# CDR3 mutations in a nanobody against FlgA: what the interface tolerates

The target is FlgA, the flagella basal body P-ring formation protein, from the Rhizobium/Agrobacterium group. It is a periplasmic chaperone that helps assemble the flagellar P-ring. The binder is a nanobody of 122 residues.

Target sequence: MRFRRMKSLAMAWFAAAGLSVMFAPAFSAGATGVDGTGMGTAVVPTEVIYPGDIIGSGQLEEVDVTNPNLSGDYARTIRDVTGRVSKRTLLPGRTISISALRQPFAVTRGSNARLVMSMGSMTITAAGTPLDDGAVGDSVRARNLDSGIIVNGTVLENGTIRVVSK

Starting nanobody: QVQLQESGGGLVQAGGSLRLSCAAAGRTSSIYSMGWFRQAPGKEREFVGTMRWSDGSTYYADSVKGRFIISRDNAKNTVYLQMNSLKPEDTAVYYCAANVYLSPNGRLVRYWGQGTQVTVSS

Folding the sequences together gives this model.
């Protein structure tokens, strides 16, 4: 007669804390404009930009510079370029020179503009036609439509031309 | 709008091999190229190699040419870096990159991964 007695010990098992191996936390991989290299950023077009058009932020992309020898007057942030006008064709994936940009024109050759001259406390206005394109602050020629005389003036905001009296 | 996730880094003996993977997610239709950079401690991040997405053509840094091979899985938006004949000087954090713009004077990168450590023991 053989009896093997196996005493079952009370199950002392540690509840394995459910090891959910979660996906590695989603690190934000530089959603926009994150400088991961310490060498700064540059701006490139995502499409061809033609001369004369006002540049929108949606046509631009900030990218990280990865080489220390990148030189020149290139734009570094989208804000440096948005709202400006290119003087030449800009190609996708290439940096944008600040010197290739200008302010948009406030007056254009052949358009209607108001000529304004201040004489002390008095303001004299006349209808005029610019003979040159001009951005705010530029000096342009204009024809006074009342007198027929060509005058020089400074372009103001709103497209008015301030004429200096003699 | 593009997320890159590297995997496959680790410790390997000199002369050994290792394969890194990088999976792209998000607006993957905006990806024109994928490639790899690396950064050793105390050094600037340096270019390793890139692949143009349209035709699969590759370009490598001289220091890894002939030892490292970039390949892709077309169906999975995944690029690989096969690293062979590894040397202690290959020890670095390896970063996946997307939209790498190369010119004579500049290397520009739009998207980075988080990096994966590769350590080559002597």
């Amino acid at each position: 007669m053989r009896f093997r007695r196996m005493k079952s010990l009370a199950m002392a098992w540690f509840a394995a804390a459910g090891l959910s191996v979660m996906f590695a936390p989603a690190f934000s991989a530089g959603a926009t404009g994150v400088d991961g290299t310490g060498m700064g950023t540059a701006v490139v077009p995502t499409e061809v930009i033609y001369p004369g058009d006002i540049i929108g932020s949606g046509q631009l992309e900030e990218v990280d510079v990865t080489n220390p020898n990148l030189s020149g007057d290139y734009a570094r942030t989208i804000r440096d370029v948005t709202g400006r006008v290119s003087k030449r064709t800009l190609l996708p994936g290439r940096t944008i020179s600040i010197s290739a940009l200008r302010q948009p024109f406030a007056v254009t050759r052949g358009s209607n503009a108001r000529l304004v001259m201040s004489m002390g406390s008095m303001t004299i206005t006349a209808a005029g036609t610019p003979l040159d394109d001009g951005a705010v602050g530029d000096s342009v020629r204009a024809r006074n439509l009342d007198s027929g005389i060509i005058v020089n003036g400074t372009v103001l905001e709103n497209g008015t031309i301030r004429v200096v009296s003699k | 709008q593009v997320q890159l996730q590297e995997s496959g880094g680790g410790l390997v003996q000199a002369g050994g091999s290792l394969r890194l993977s990088c999976a792209a997610a998000g607006r993957t239709s905006s990806i024109y190229s994928m490639g790899w950079f690396r950064q050793a401690p105390g050094k600037e991040r340096e270019f390793v190699g890139t692949m143009r997405w349209s035709d699969g053509s590759t370009y490598y840094a001289d220091s890894v040419k002939g030892r490292f091979i970039i390949s892709r899985d077309n169906a999975k938006n995944t690029v690989y870096l096969q690293m062979n004949s590894l040397k202690p000087e290959d020890t670095a954090v390896y970063y996946c990159a997307a939209n790498v713009y190369l010119s004579p004077n500049g290397r520009l990168v739009r998207y980075w991964g988080q990096g994966t450590q590769v350590t080559v023991s002597s």

Every structure and every verdict on binding below was computed; nothing was measured at the bench. Numbering simply runs along each chain, so it won't match the usual antibody schemes.

The nanobody sat on a target strand running from E61 to V65, beside A42 and V44 on another strand. Loops around T37, T66 to L70 and G93 to T95 framed the site. It is a mixed surface: greasy valines, two acids (E61 and D64) and a polar rim.

In the starting model, CDR3 did most of the work. Binder Y101 hydrogen-bonded to target E61 and lay against G93. L108 sat on V63 and V65, R110 formed a salt bridge with E61, and the backbones of R107 and V109 paired with T66 and D64. Framework residues F37, E44 and W112 added contacts at T66, M39, T37 and D64.

Each mutant below is compared with the reference, meaning the best design up to that point.

## G106V

This mutation put a valine at G106, near the tip of CDR3. It was predicted to be strongly deleterious, so the starting design remained the reference. G106 had only grazed target N67 and L70, and the mutant gave no dependable binding arrangement from which to read new contacts. Glycine is small and flexible, so the added bulk may not have suited this loop as it then stood.

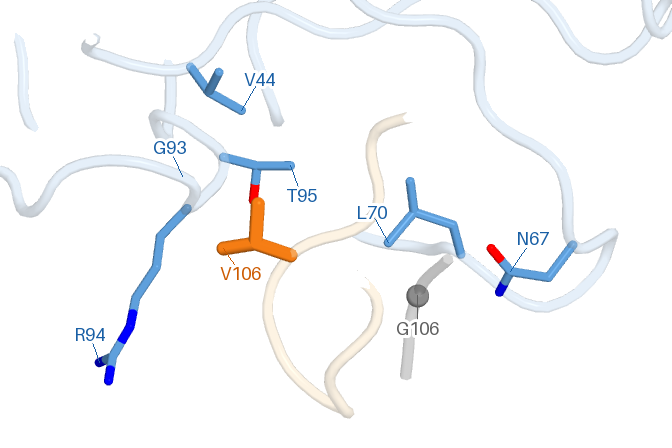
Close-up of G106V, with the variant laid onto the earlier design's pose: old side chain gray, new one orange, and target residues V44, N67, L70, G93, R94 and T95 in blue. Dashes in these pictures mark polar contacts in a single prediction; the text counts only contacts that most of the models share.

## L108E + R110S

Both mutations fell in the later part of CDR3, over the central strand. The double mutant ranked far lower, and the reference was kept. L108 had covered target V63 and V65, while R110 had packed on E61 and V63 and held the salt bridge to E61. No reliable placement came out for the mutant. A likely reason is charge: one change put an acid among valines, the other removed a positive partner for E61. The pair can't say which mattered more.

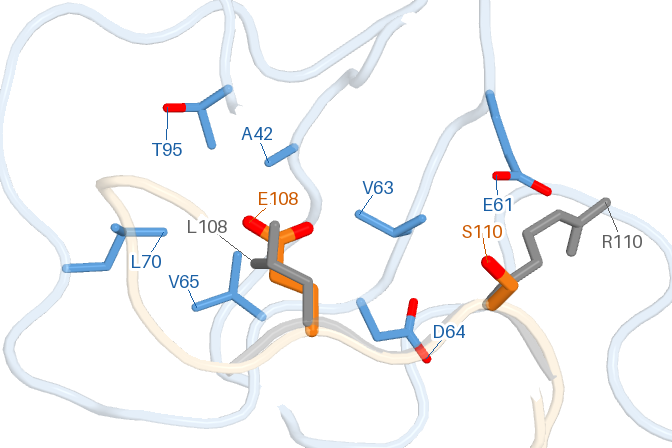
Close-up of L108E and R110S, with the variant laid onto the earlier design's pose, near target residues A42, E61, V63, D64, V65, L70 and T95.

## Y101K + R107Y + L108Q

Here three CDR3 positions changed together, and the modelled interface deteriorated badly. The reference stayed put. Y101 had supplied the hydrogen bond to target E61 and the contact with G93, R107 had bonded through its backbone to T66 and N67, and L108 had covered V63 and V65. None of this could be traced in the mutant, whose position on the target was not credible. Polar glutamine is probably a poor replacement for leucine over two valines, but the three effects can't be separated.

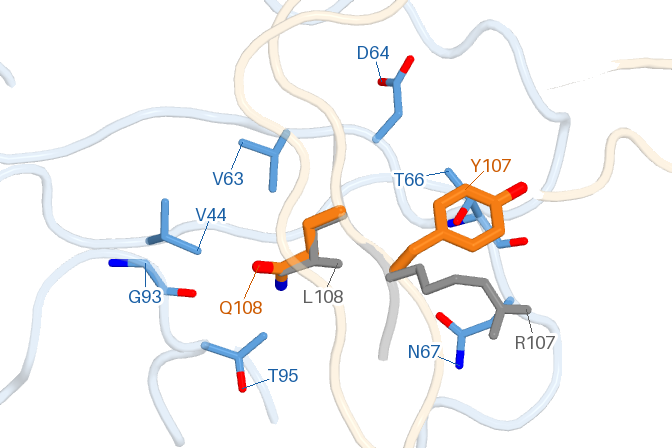
Close-up of R107Y and L108Q, with the variant laid onto the earlier design's pose, near target residues V44, V63, D64, T66, N67, G93 and T95.

## R107Y

Taken alone, R107Y was predicted to impair binding, and it was not carried forward. Y107 kept the paired backbone hydrogen bonds with target T66 but lost the one to N67. The binder also moved, and V109 no longer packed on T66. Since R107 had been credited only with backbone contacts, the penalty probably came from the altered fit of the loop rather than from a lost arginine side-chain contact.

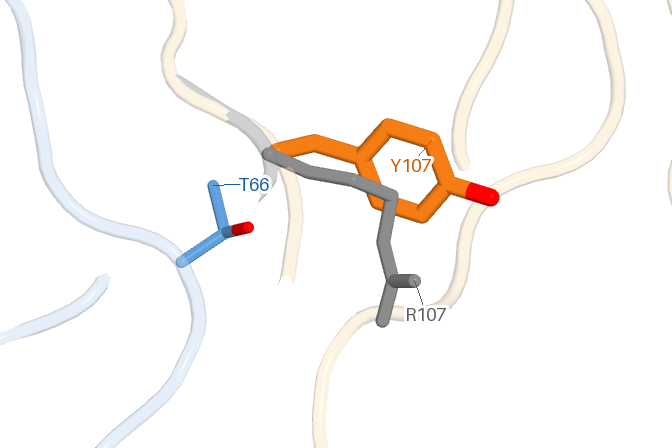
Close-up of R107Y, with the old binder laid onto the new pose, near target residue T66.

## L102F + S103D

These neighbours lie in the first half of CDR3, and neither had a steady target contact before. Predicted binding was stronger for the double mutant, which became the new reference. D103 hydrogen-bonded through its side chain to both the backbone and the side chain of target T95, and packed on it too. The backbone of F102 bonded to R94. The binder shifted, with N105 gaining contacts to N69, Y74 and T95, while N105 and R107 gave up their bonds to N67 and V109 its packing on T66. A polar, acidic side chain plausibly suits the threonine, though the two mutations were not tested apart.

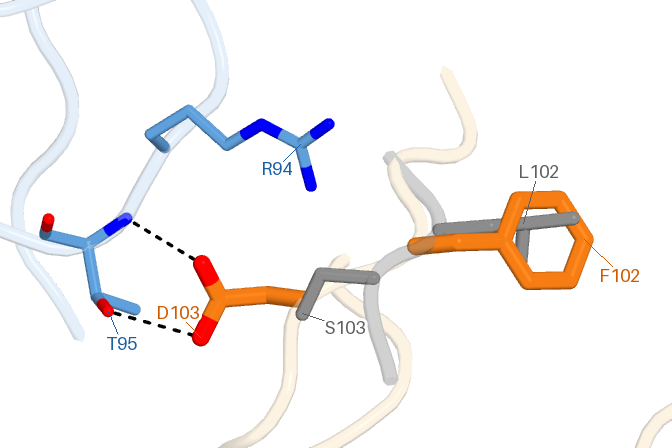
Close-up of L102F and S103D, with the old binder laid onto the new pose, near target residues R94 and T95.

## R107Y, on the new reference

The same swap was repeated with F102 and D103 in place. Again it was predicted to be deleterious, and the reference did not change. Y107 kept exactly the backbone bonds to target T66 that R107 had made. The differences lay next door: N105 lost its contacts with N69, Y74 and T95, and picked up a backbone bond to N67 and packing on L70 instead. That exchange may explain the drop, as tyrosine itself gained nothing.

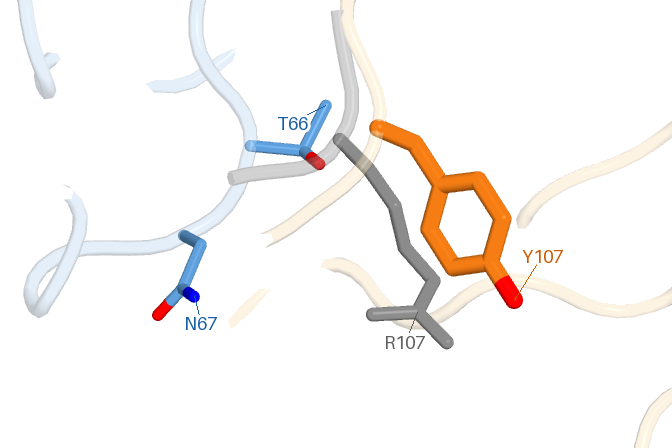
Close-up of R107Y near target residues T66 and N67.

## G106V, on the new reference

Valine at 106 also got a second try. The mutant ranked lower, and G106 was retained. This time there was a readable model: V106 packed on target L70, E44 reached P68, and V109 regained T66. Against that, F102 lost its backbone bond to R94, D103 no longer packed on T95, and N105 lost its backbone pairing with N69. The greasy contact with L70 seemingly did not repay those losses.

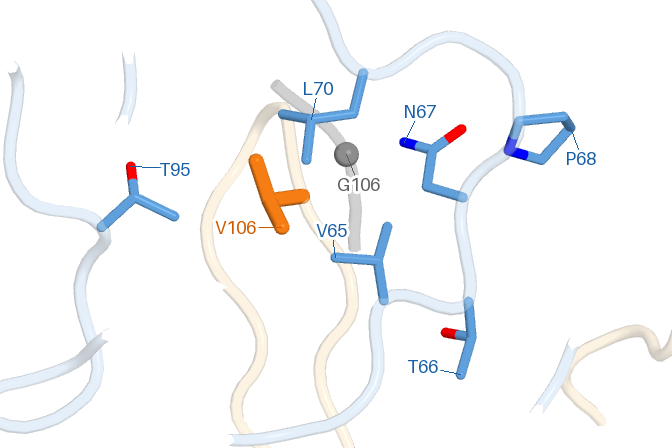
Close-up of G106V near target residues V65, T66, N67, P68, L70 and T95.

## Y101H + F102H + D103I

Three consecutive residues were replaced here, and the result was predicted to be strongly deleterious. The reference survived unchanged. Before the change, Y101 bonded to target E61 and touched G93, F102 bonded to R94 through its backbone, and D103 gripped T95. The mutant's placement was too uncertain to show what replaced them. Isoleucine cannot make the side-chain hydrogen bonds that D103 made, which may be part of the problem, but the triple change hides each share.

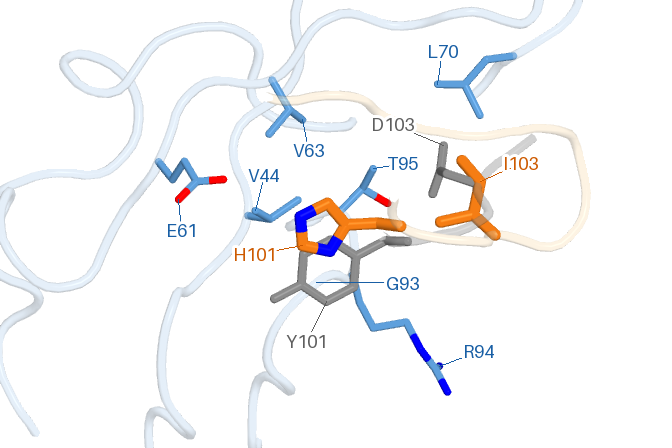
Close-up of Y101H and D103I near target residues V44, E61, V63, L70, G93, R94 and T95.

## Y101I + L108I

With isoleucine at both positions, the modelled interface again deteriorated by a wide margin, and the mutant was dropped. Y101 had bonded to target E61 and packed on G93; L108 had packed on V63, V65 and T95. No trustworthy arrangement remained. Isoleucine has neither the ring nor the hydroxyl of tyrosine, a plausible cause at 101. Whether L108I did harm as well is unknown.

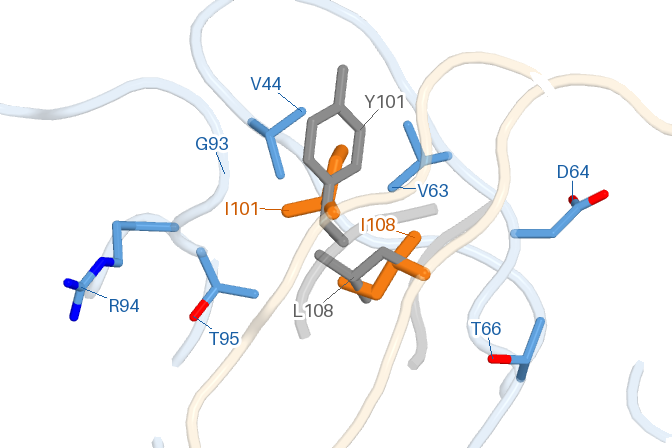
Close-up of Y101I and L108I near target residues V44, V63, D64, T66, G93, R94 and T95.

## N105Y + G106I + L108M

This trio enlarged the tip of CDR3 and altered the leucine beyond it. The mutant ranked far lower, leaving the reference in place. N105 had paired with target N69, packed on Y74 and bonded to T95; G106 had skimmed the stretch from V65 to P68; L108 had covered V63, V65 and T95. The model could not position the mutant convincingly. Extra bulk at 105 and 106 may have crowded the loop, but no single change can be blamed.

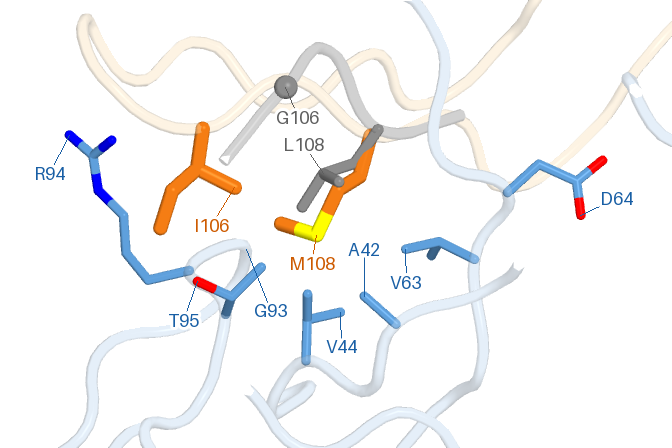
Close-up of G106I and L108M, with the variant laid onto the earlier design's pose, near target residues A42, V44, V63, D64, G93, R94 and T95.

## N105M

N105M on its own was predicted to impair binding, so N105 stayed. The asparagine's contacts with target N69, Y74 and T95 gave way to packing on L70 and S71. E44 gained P68, but F102 lost its bond to R94 and L108 its contact with T95. Methionine cannot replace asparagine's side-chain hydrogen bonding, which fits the loss at T95.

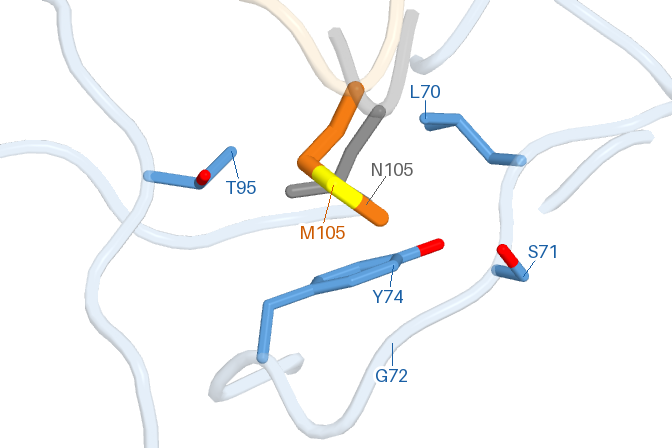
Close-up of N105M near target residues L70, S71, G72, Y74 and T95.

## Y101N + P104Y + R107Y

These three mutations spanned much of CDR3. Predicted binding was far weaker, and none was kept. The reference had Y101 on target E61 and G93, a backbone bond from P104 to N69, and backbone bonds from R107 to T66. The mutant offered no pose solid enough to interpret. Asparagine is polar but lacks tyrosine's ring, which may have cost contact at 101; the other two changes could have contributed.

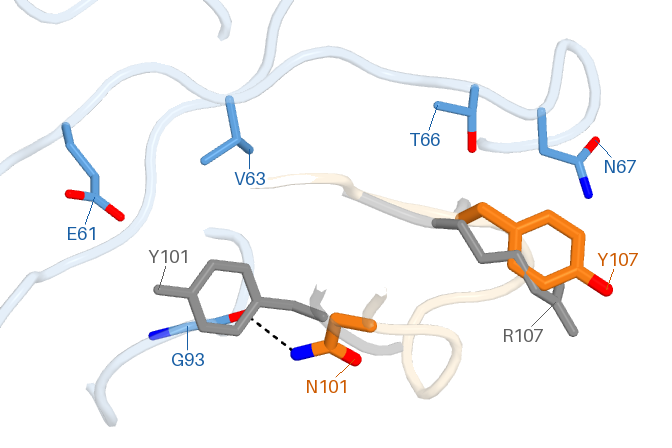
Close-up of Y101N and R107Y near target residues E61, V63, T66, N67 and G93.

## D103G + V109M

One mutation stripped the side chain from D103, and the other lengthened the one at V109. Together they were predicted to be strongly deleterious, and the reference held. D103 had bonded to and packed on target T95, while the backbone of V109 had paired with D64. Neither contact could be confirmed afterwards, because the mutant had no well-defined placement. Glycine has no side chain to bond T95, a probable loss, though V109M may share the blame.

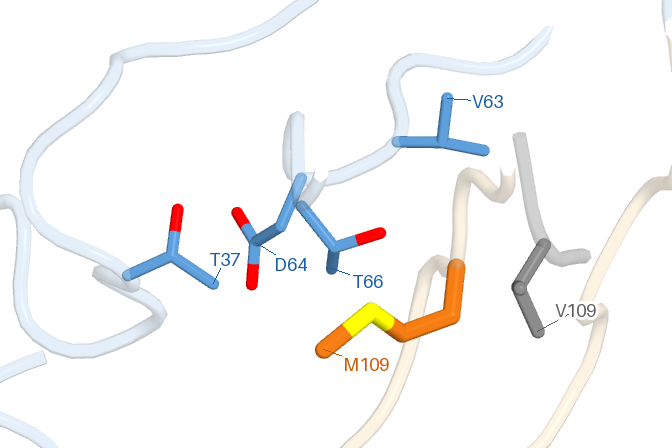
Close-up of V109M near target residues T37, V63, D64 and T66.

## F102L + G106V + R107Y

This triple mutant returned position 102 to its starting leucine and combined it with V106 and Y107. It was predicted to be beneficial and became the new reference. V106 packed on target N67, N69 and L70, and Y107 kept its backbone bonds to T66 while now packing on it as well. Elsewhere N99 gained a hydrogen bond to E61, whereas N105 lost its contacts with N69, Y74 and T95, and L102 merely brushed R94. The added packing may have outweighed the losses. V106 and Y107 had each ranked lower alone, so the gain belongs to the combination.

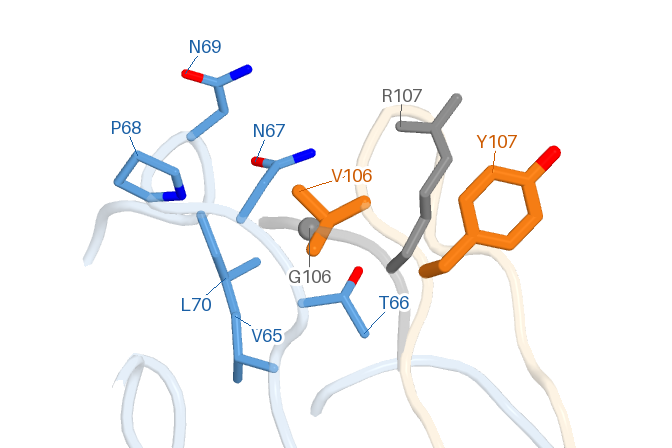
Close-up of G106V and R107Y near target residues V65, T66, N67, P68, N69 and L70.

## Y101V

Only Y101 changed here, and the mutant ranked far lower; tyrosine was kept. In the reference, Y101 packed on target V44, V63 and G93 and hydrogen-bonded to E61. With valine, no binding arrangement could be relied on. Valine is greasy enough for the two target valines, but it is smaller and has no hydroxyl for E61, which probably explains the damage.

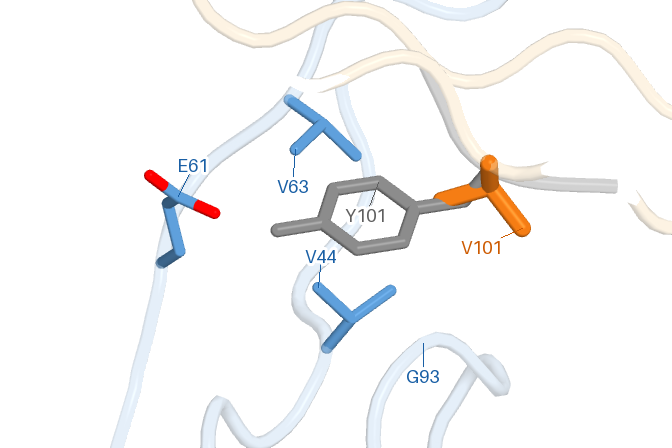
Close-up of Y101V, with the variant laid onto the earlier design's pose, near target residues V44, E61, V63 and G93.

## Y101R + V106A

Arginine at 101 was paired with a trimmed side chain at 106. The modelled interface deteriorated severely, and the reference was unchanged. Y101 had covered target V44, V63 and G93 and bonded to E61, and V106 had packed on N67, N69 and L70. The mutant could not be placed with any assurance. Alanine offers less surface than valine, and arginine has no aromatic ring, but this pair can't divide the cost.

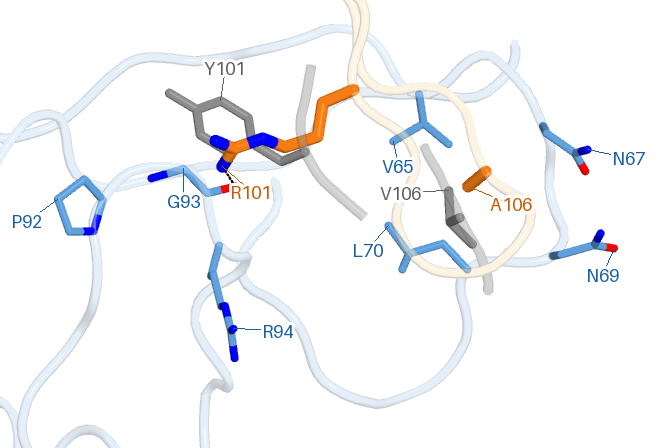
Close-up of Y101R and V106A near target residues V65, N67, N69, L70, P92, G93 and R94.

## Y101R

Here Y101R stood alone, with V106 intact. It too was predicted to be strongly deleterious, so the arginine alone was enough for a collapse, and Y101 remained. The contacts at stake were the same: target V44, V63, G93 and E61. A positive charge might look attractive beside acidic E61, yet it evidently did not make up for tyrosine, perhaps because a charged chain sits poorly against valines.

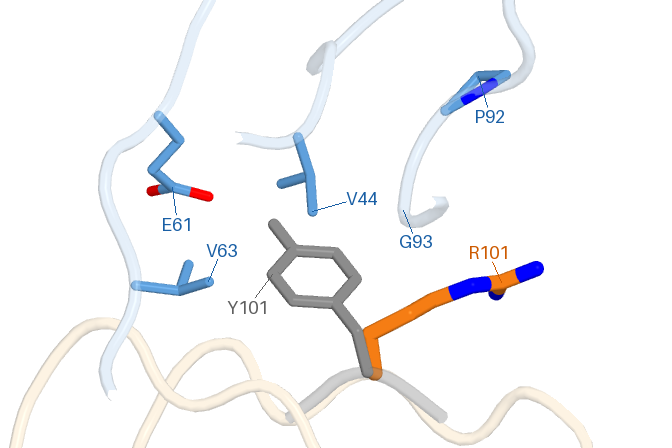
Close-up of Y101R, with the variant laid onto the earlier design's pose, near target residues V44, E61, V63, P92 and G93.

## Y32N

This mutation left CDR3 for CDR1. The mutant ranked higher and became the reference. Y32 had only skimmed target T46, and N32 had no lasting contact with the target at all. The contacts therefore don't explain the improvement.

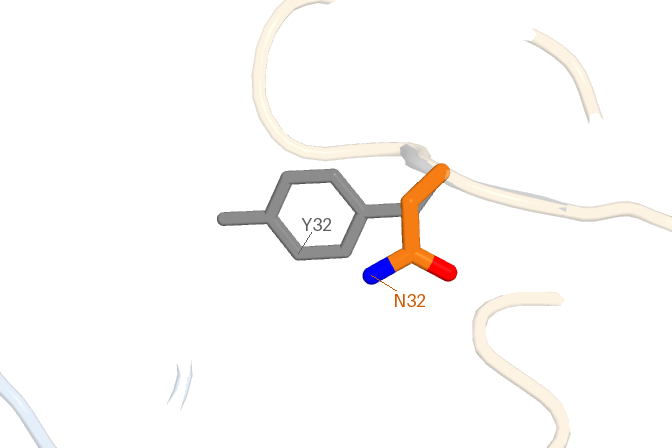
Close-up of Y32N, with the old binder laid onto the new pose; no target residue is close enough to be drawn.

## The resulting design

The Y32N mutant was the best overall, predicted to bind far better than the starting nanobody. It differs from the start by Y32N, S103D, G106V and R107Y.

Final nanobody: QVQLQESGGGLVQAGGSLRLSCAAAGRTSSINSMGWFRQAPGKEREFVGTMRWSDGSTYYADSVKGRFIISRDNAKNTVYLQMNSLKPEDTAVYYCAANVYLDPNVYLVRYWGQGTQVTVSS

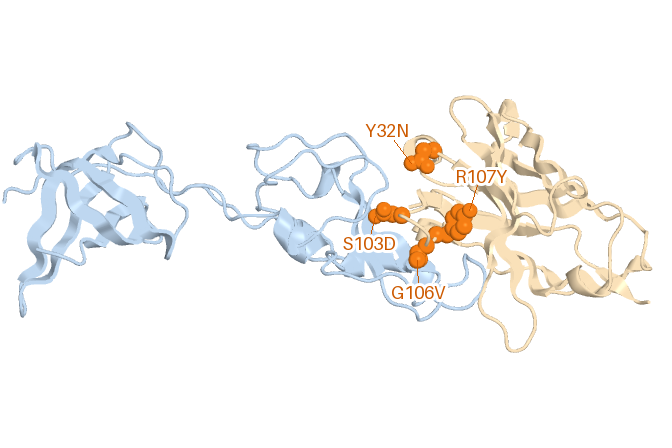
The whole final complex, target in pale blue and binder in pale orange, with the side chains that differ from the start as orange spheres.

## What this target wants from a binder

The predictions favor keeping tyrosine at 101, where the binder meets both the valines (V44, V63) and acidic E61. Valine and arginine each failed there alone, and every combination that replaced Y101 failed too. A side chain needs to be aromatic and carry a hydrogen-bonding group; grease or charge alone was not enough.

Over V63 and V65, a leucine at 108 looks best. Glutamate, glutamine, isoleucine and methionine all appeared in failed mutants, but always with other changes, so the case is suggestive. The same caution covers R110 beside E61 and V109, whose backbone pairs with D64.

Near T95, an aspartate at 103 is favored for its side-chain hydrogen bonds. It arrived together with L102F, yet stayed in the best design after 102 went back to leucine.

The tip of the loop depends on context. V106 against N67, N69 and L70, and Y107 against T66, helped only in the mutant that combined them with L102; each alone was predicted to hurt. Test such neighbours together. At 105, methionine was unfavorable, though asparagine's own contacts proved dispensable once the loop had changed.

The things to avoid are losing the Y101 anchor and, more tentatively, putting polar or charged groups over the valines. Y32N is a reminder that a predicted gain can come with no visible contact to explain it.